A methionine in a surface loop, flanked by a pair of lysines and an alanine-rich strand, marked the binding site on the target, a YdeI/OmpD-associated family protein from Mucilaginibacter.

Target sequence: MNALAKKLLIKPDASWLFYNVPAECMEQLQPLPDGLKATTAVGGAVNGILFFSTKRAQLIEQLTALTPIIKDETVVWVCYPKKSSDMDTDLAMMQWDMLPTFNLDAVANAAFDDTWTCVRLRHLGLRKSSGMALADIKQNEYGQYIDVDNKIITLPPDVQEALQAEPAAYQTYEKLTWSHRKEYIMWIVGAKQQKTRDARLEKMVEMLLKGKKNPAEK

Starting 70-residue minibinder: MYEEVIEYAEKNFTPEEFELFMKLLEKYKDKYNPLDVLELIYEDFAEHYGIVGEKEFRIFMEFFRIIKNQ

Predicted structure:
């Protein structure tokens, strides 16, 4: 099996879209794995997509065309010119701020050849399945207390009372980052029974007096 | 200029990765502006390892953030 194809996760019997791939780059991928179904035009669902881009405006147009066929399991690589190449490009590793608009994240890189480098894009749906996203906080019971957009926390009345009763703990709490304060509040609000919530309130104050940054810190 | 990046790299890279990073930083630091230096190191890292996984990719994203905020 071709080592570059293996590196890019191009597997036997898979279906792949090779979108805007230079002919010389396609040659470097030969031989493709046995039974691979290759296409060059956007159509039905595929297992993987490899595409090449040299300009930011071009990349946005390409992502607009590709987004309808990108699923959680789709392997997506975009290749762009290396800084060390002579190619005219406005793409750089740190300028991919448009990806969230397409529900994508950049998660790895690989060398293609002396001219091209590749970034792996992942559909954000997989990331959502591994934990609670900030958007989910806005849509549930925590949203009463946690304003993710403005990084504001409104203390529940019982938490406010507990902290006011112990000023040293309150001072520690106020010095925490928004993220750490959020973790404490979610821990308290997430208690299903009042007895558990009361116990967590007591423990929160104790932890803060000891300088603990979040409820999981030992 | 690179002190915070080096500190972050030492804490987060394996010893082998950190050694390569320092070698590449020395190669480029006096020849290019800091953002270009990081881009060239990134390219050479990917070429050396073939692929840079998510952990190491996030470390490079932090380097960019550190330099951009200086």

All structures and effects described here were predicted by a model, not measured, and real binding may differ. Each mutant was built on and compared with the parent sequence, the best binder up to that point.

## Mutant 1: Arg58

The mutation arginine 58 to lysine altered a helix 4 residue that formed a salt bridge with target Asp105. Predicted stability was essentially unchanged, and arginine stayed. Lysine made the same bridge, so either positive side chain appeared to serve.

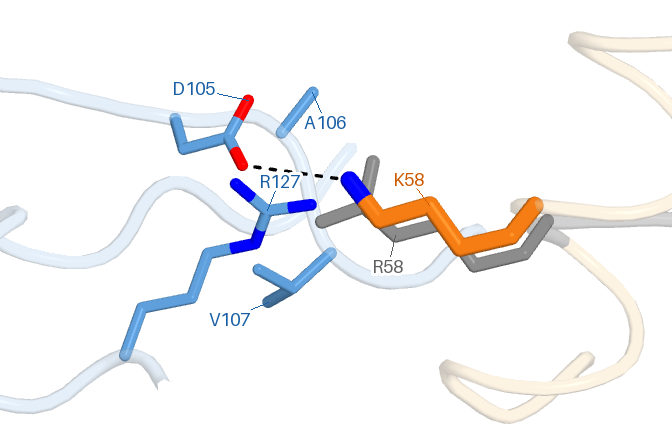
Arginine 58 (gray) to lysine (orange), with target residues including Asp105 in blue. The close-ups each come from a single predicted structure, whose polar contacts are dashed; the description keeps to bonds found in a majority of the models.

## Mutant 2: Glu43 and Ile51

Glutamate 43 to glutamine, in helix 3, accompanied isoleucine 51 to valine, in the following loop. Glu43 had rested against target Lys82 and Lys83, hydrogen-bonding to the latter's backbone; Ile51 had only grazed the target. The pair was predicted to stabilize the complex and entered the parent sequence. Gln43 kept the hydrogen bond and lay against target Lys82 and Thr117, while Val51 settled against target Lys7. Either mutation could have been responsible.

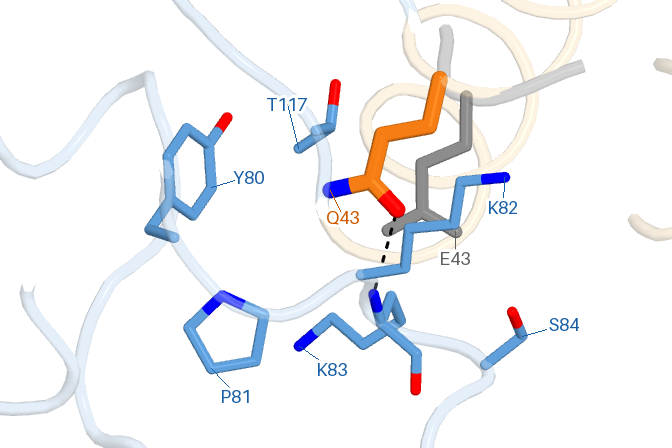
Glutamate 43 to glutamine, near target Lys82, Lys83 and Thr117.

## Mutant 3: Phe64

Phenylalanine 64 to methionine replaced a helix 4 ring lying against target Met94. The model predicted destabilization, so phenylalanine remained. Methionine touched target Met94 and Gln95, but perhaps packed less firmly than a rigid ring.

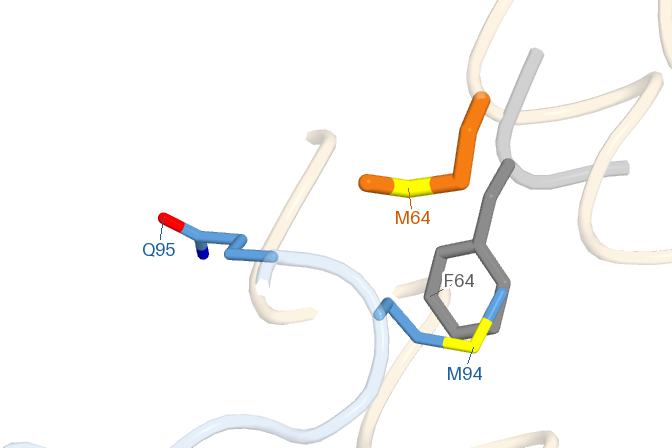
Phenylalanine 64 to methionine, beside target Met94 and Gln95.

## Mutant 4: Glu47

Glutamate 47 to aspartate shortened a helix 3 acid that paired with target Lys82, touched Ala111 and sat near Asp114. This was predicted to stabilize the complex and was kept. Aspartate preserved the salt bridge without approaching target Asp114, probably easing charge repulsion.

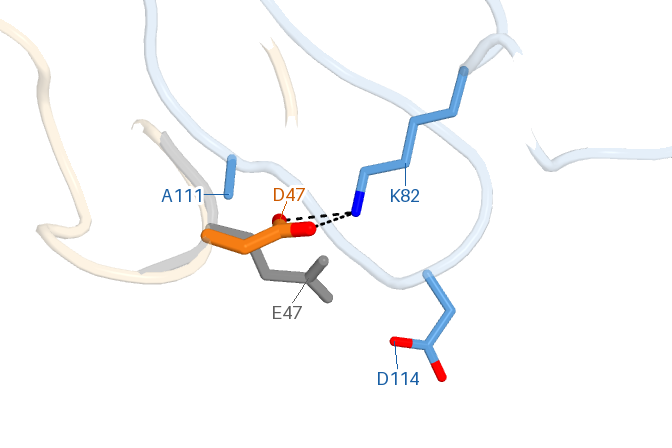
Glutamate 47 to aspartate, with target Lys82, Ala111 and Asp114.

## Mutant 5: Gln43

Glutamine 43 to glutamate reverted the residue contacting target Lys82, Thr117 and the Lys83 backbone. Predicted stability hardly moved, and glutamine stayed. Glutamate retained the backbone hydrogen bond. This hinted that Val51 drove the gain in mutant 2, although the parent sequence had since changed.

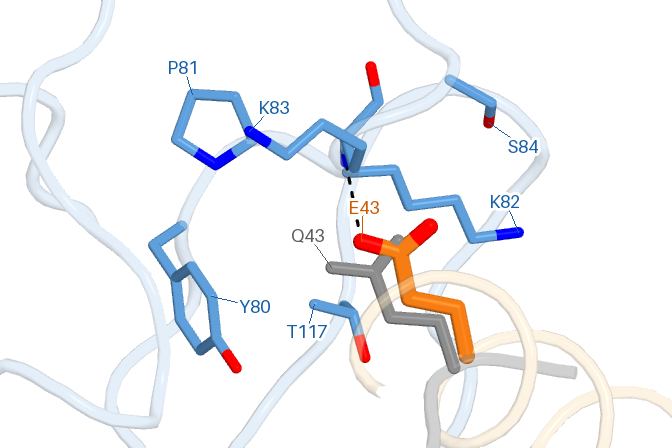
Glutamine 43 to glutamate, near target Lys82 and Lys83.

## Mutant 6: Asp47 and Glu54

Aspartate 47 to isoleucine and glutamate 54 to glutamine, in helix 4, replaced the partners of target Lys82 and Arg122, respectively. Strong destabilization was predicted, and both were dropped. The binder shifted: Ile47 made little contact, and Gln54 hydrogen-bonded to target Asp105 and Val107. Losing two salt bridges was the likely cost, in unknown shares.

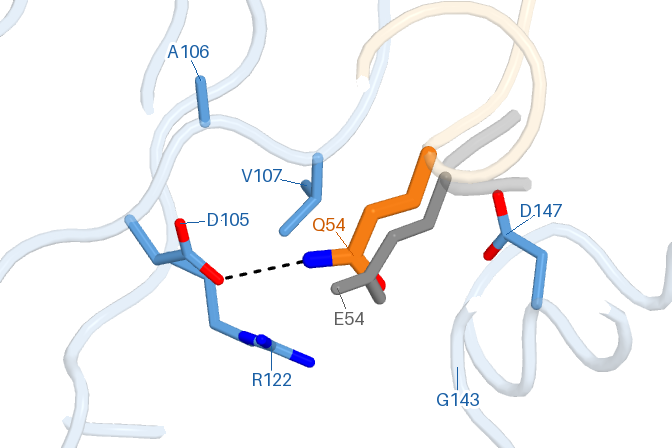
Glutamate 54 to glutamine, near target Asp105, Val107 and Arg122, with the old binder overlaid on the new pose.

## Mutant 7: Arg58

Arginine 58 to asparagine changed the residue bonded to target Asp105 and the Ala106 backbone. It was predicted to destabilize the complex and was discarded. Asparagine found no lasting contact, presumably lacking the reach and charge that arginine and lysine share.

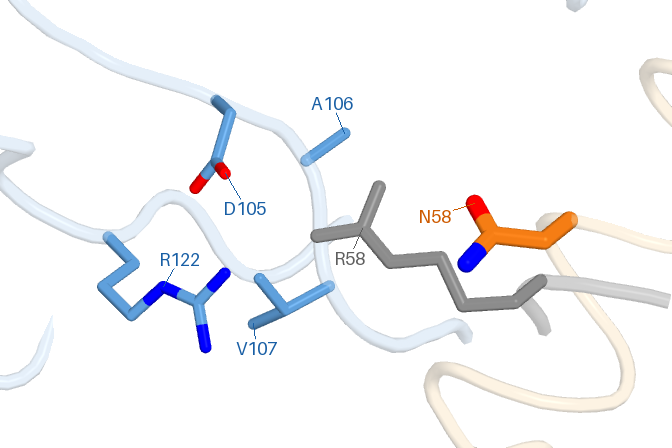
Arginine 58 to asparagine, with target Asp105 and Ala106.

## Mutant 8: Phe57

In helix 4, phenylalanine 57 to methionine exchanged a ring nestled among target Met93, Val119 and the strand from Ala106 to Asn109. Phenylalanine stayed, as the mutation was predicted to destabilize the complex. Methionine reached only target Met93, Ala108 and Asn109, apparently underfilling this largely hydrophobic patch.

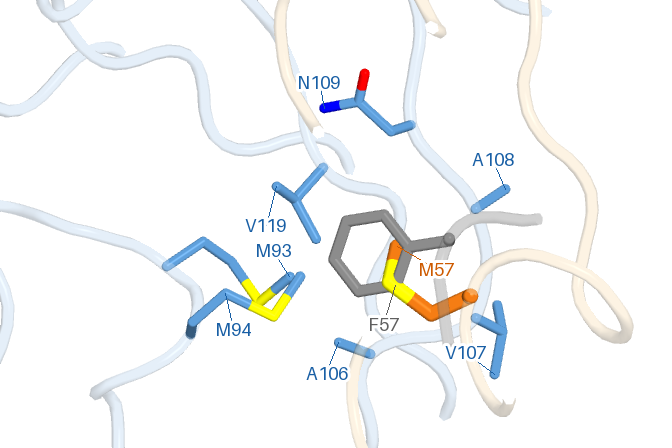
Phenylalanine 57 to methionine, among target Met93, Ala108 and Val119.

## Mutant 9: Leu35 and Asp36

Leucine 35 to valine came with aspartate 36 to glutamate, both in helix 3. Leu35 had brushed target Met94, and Asp36 had paired with target Lys83. Together they were predicted to destabilize the complex, and neither was kept. Val35 made no steady contact, while Glu36 maintained the salt bridge; these small differences offered no clear explanation.

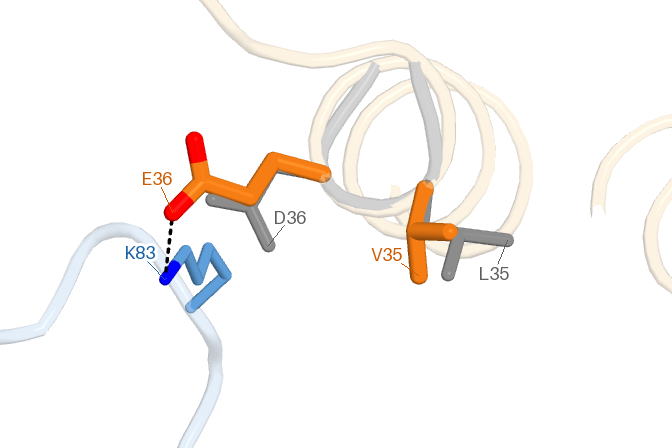
Aspartate 36 to glutamate and leucine 35 to valine, with target Lys83 and the old binder overlaid on the new pose.

## Mutant 10: Gly50 and Phe57

This mutant combined glycine 50 to serine with phenylalanine 57 to proline. Gly50, in the loop, had shared a backbone hydrogen bond with target Ala111, and Phe57 had filled the hydrophobic patch. The predicted complex was greatly destabilized, leaving the parent sequence in place. Both new residues merely skimmed the target. The lost ring, the lost bond and proline's strain on a helix may all have contributed.

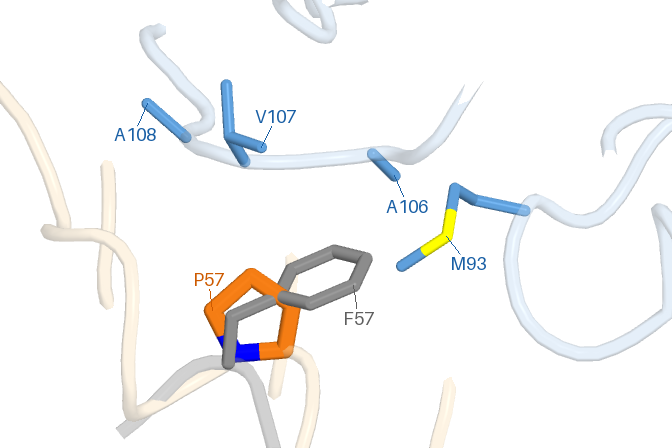
Phenylalanine 57 to proline, near target Met93 and Val107, with the old binder overlaid on the new pose.

## Mutant 11: Gly53

Glycine 53 to proline altered a loop residue just before helix 4, in faint contact with target Val107. Predicted to stabilize the complex, it joined the parent sequence. Proline only grazed target Val107 and Ala108, so contacts did not explain the gain; it may have stiffened the loop in a suitable shape.

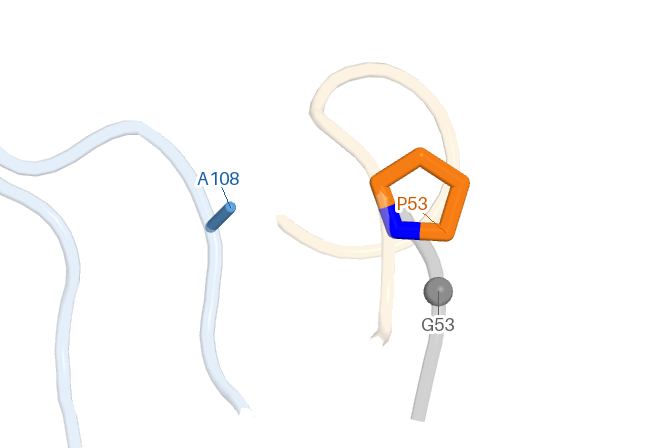
Glycine 53 to proline, beside target Ala108.

## Mutant 12: Ala46 and Glu54

Alanine 46 to methionine, in helix 3, was paired with glutamate 54 to serine. Ala46 had sat against target Ala110 and Ala111; Glu54 had touched target Val107 and bridged to Arg122. The model predicted severe destabilization, and both were discarded. The binder could not be placed reliably, so crowding at position 46 and a lost salt bridge remained conjectures.

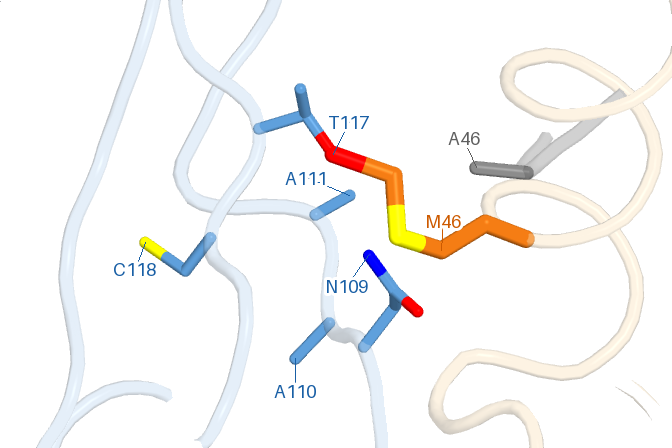
Alanine 46 to methionine, near target Ala110 and Ala111.

## Mutant 13: Val52

Valine 52 to isoleucine enlarged a loop residue that lay against target Asn109 and bonded to it backbone to backbone. The predicted effect was neutral, and valine stayed. Isoleucine kept both contacts, suggesting room for a similar branched side chain.

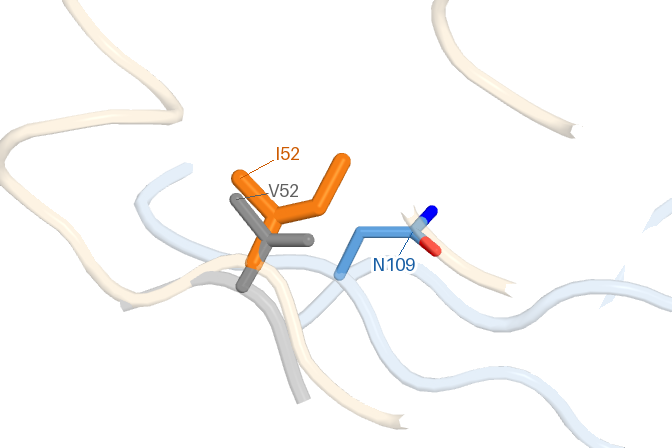
Valine 52 to isoleucine, beside target Asn109.

## Mutant 14: Ala46 and Pro53

Alanine 46 to glycine and proline 53 to valine changed residues that had, respectively, met target Ala110 and Ala111 and brushed Val107 and Ala108. They were predicted to destabilize the complex sharply and were dropped. Neither replacement made more than glancing contact. Lost methyl packing and a looser backbone were plausible causes that could not be separated.

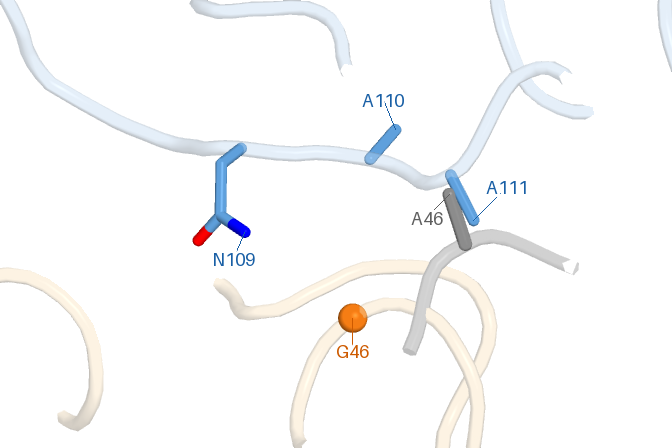
Alanine 46 to glycine, with target Asn109, Ala110 and Ala111.

## Mutant 15: Val52

Valine 52 to glutamine made the loop's contact with target Asn109 polar. Destabilization was predicted, so valine remained. Glutamine kept the old contacts and even added a hydrogen bond to Asn109, leaving the result unexplained by contacts. Beta-branched valine and isoleucine may better support an extended backbone.

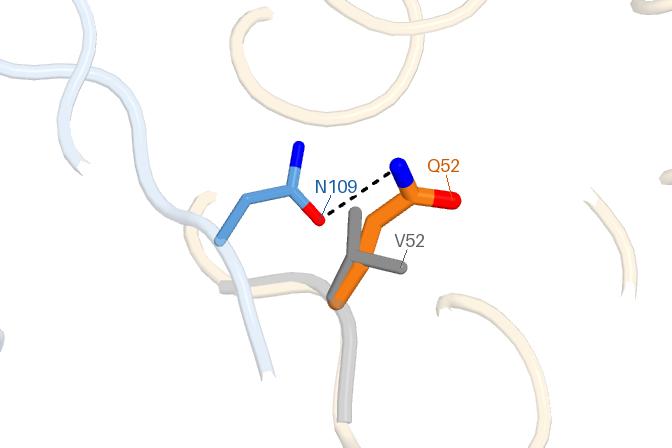
Valine 52 to glutamine, beside target Asn109.

## Mutant 16: Glu39

Glutamate 39 to arginine reversed the charge of a helix 3 residue that hydrogen-bonded to target Tyr80 and the Met93 backbone and touched Lys83 and Ala92. This was predicted to destabilize the complex greatly and was rejected. No dependable binding arrangement emerged. Arginine probably could not replace the acid as a hydrogen-bond acceptor, and target Lys83 may have repelled it.

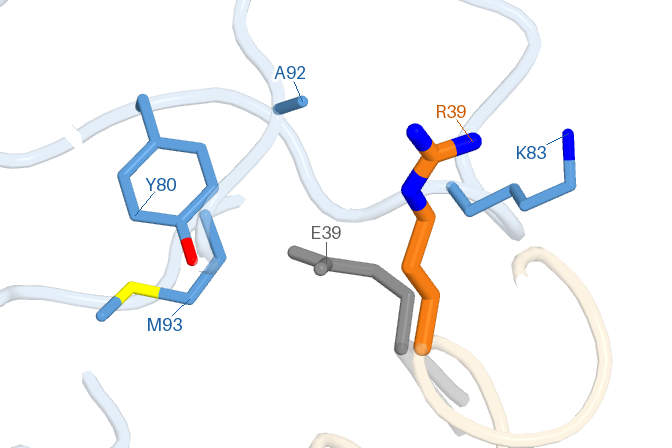
Glutamate 39 to arginine, among target Tyr80, Lys83, Ala92 and Met93.

## Mutant 17: Asp36 and Gly50

Aspartate 36 to glutamate and glycine 50 to tryptophan altered the partners of target Lys83 and the Ala111 backbone. The combination was predicted to destabilize the complex and was not adopted. Glu36 kept its salt bridge, while Trp50 leaned on target Lys7 and lacked the backbone bond. That loss may have mattered, but Glu36 also appeared in mutant 9 and was never tested alone.

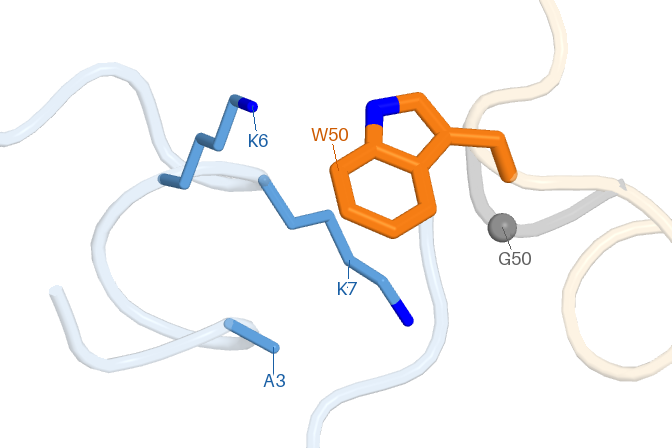
Glycine 50 to tryptophan, near target Ala3, Lys6 and Lys7.

## The final design

The best design carried glutamate 43 to glutamine, glutamate 47 to aspartate, isoleucine 51 to valine and glycine 53 to proline. Together they were predicted to stabilize the complex greatly relative to the start.

Final sequence: MYEEVIEYAEKNFTPEEFELFMKLLEKYKDKYNPLDVLELIYQDFADHYGVVPEKEFRIFMEFFRIIKNQ

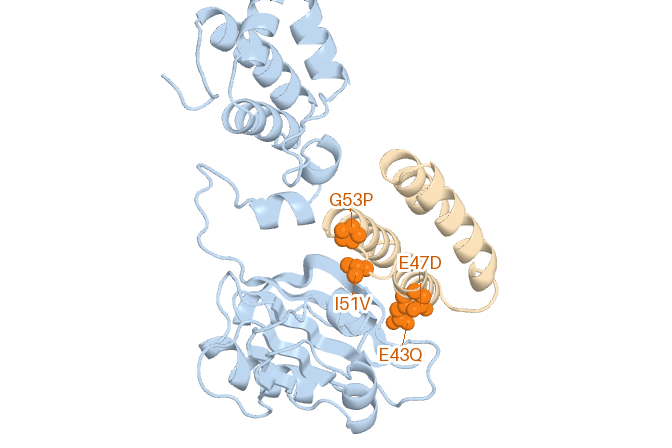
The final complex, with the target pale blue, the binder pale orange and mutated side chains as orange spheres.

The predictions favored aromatic packing: binder Phe57 against target Met93 and the neighboring strand, and Phe64 against target Met94. Around these, they favored matching charges, with binder Asp36, the short Asp47 and Glu54 facing target Lys83, Lys82 and Arg122, a long positive residue at 58 facing target Asp105, and Glu39 accepting hydrogen bonds. Along the target strand, they favored a small alanine at 46 and a loop with Gly50, Val51, valine or isoleucine at 52, and Pro53. Position 43 took glutamine or glutamate.

They disfavored methionine in place of either ring, arginine at 39, glutamine at 52 and asparagine at 58. Resizing Ala46, replacing Gly50 or removing the acids at 47 and 54 also looked costly, though only double mutants supplied that evidence.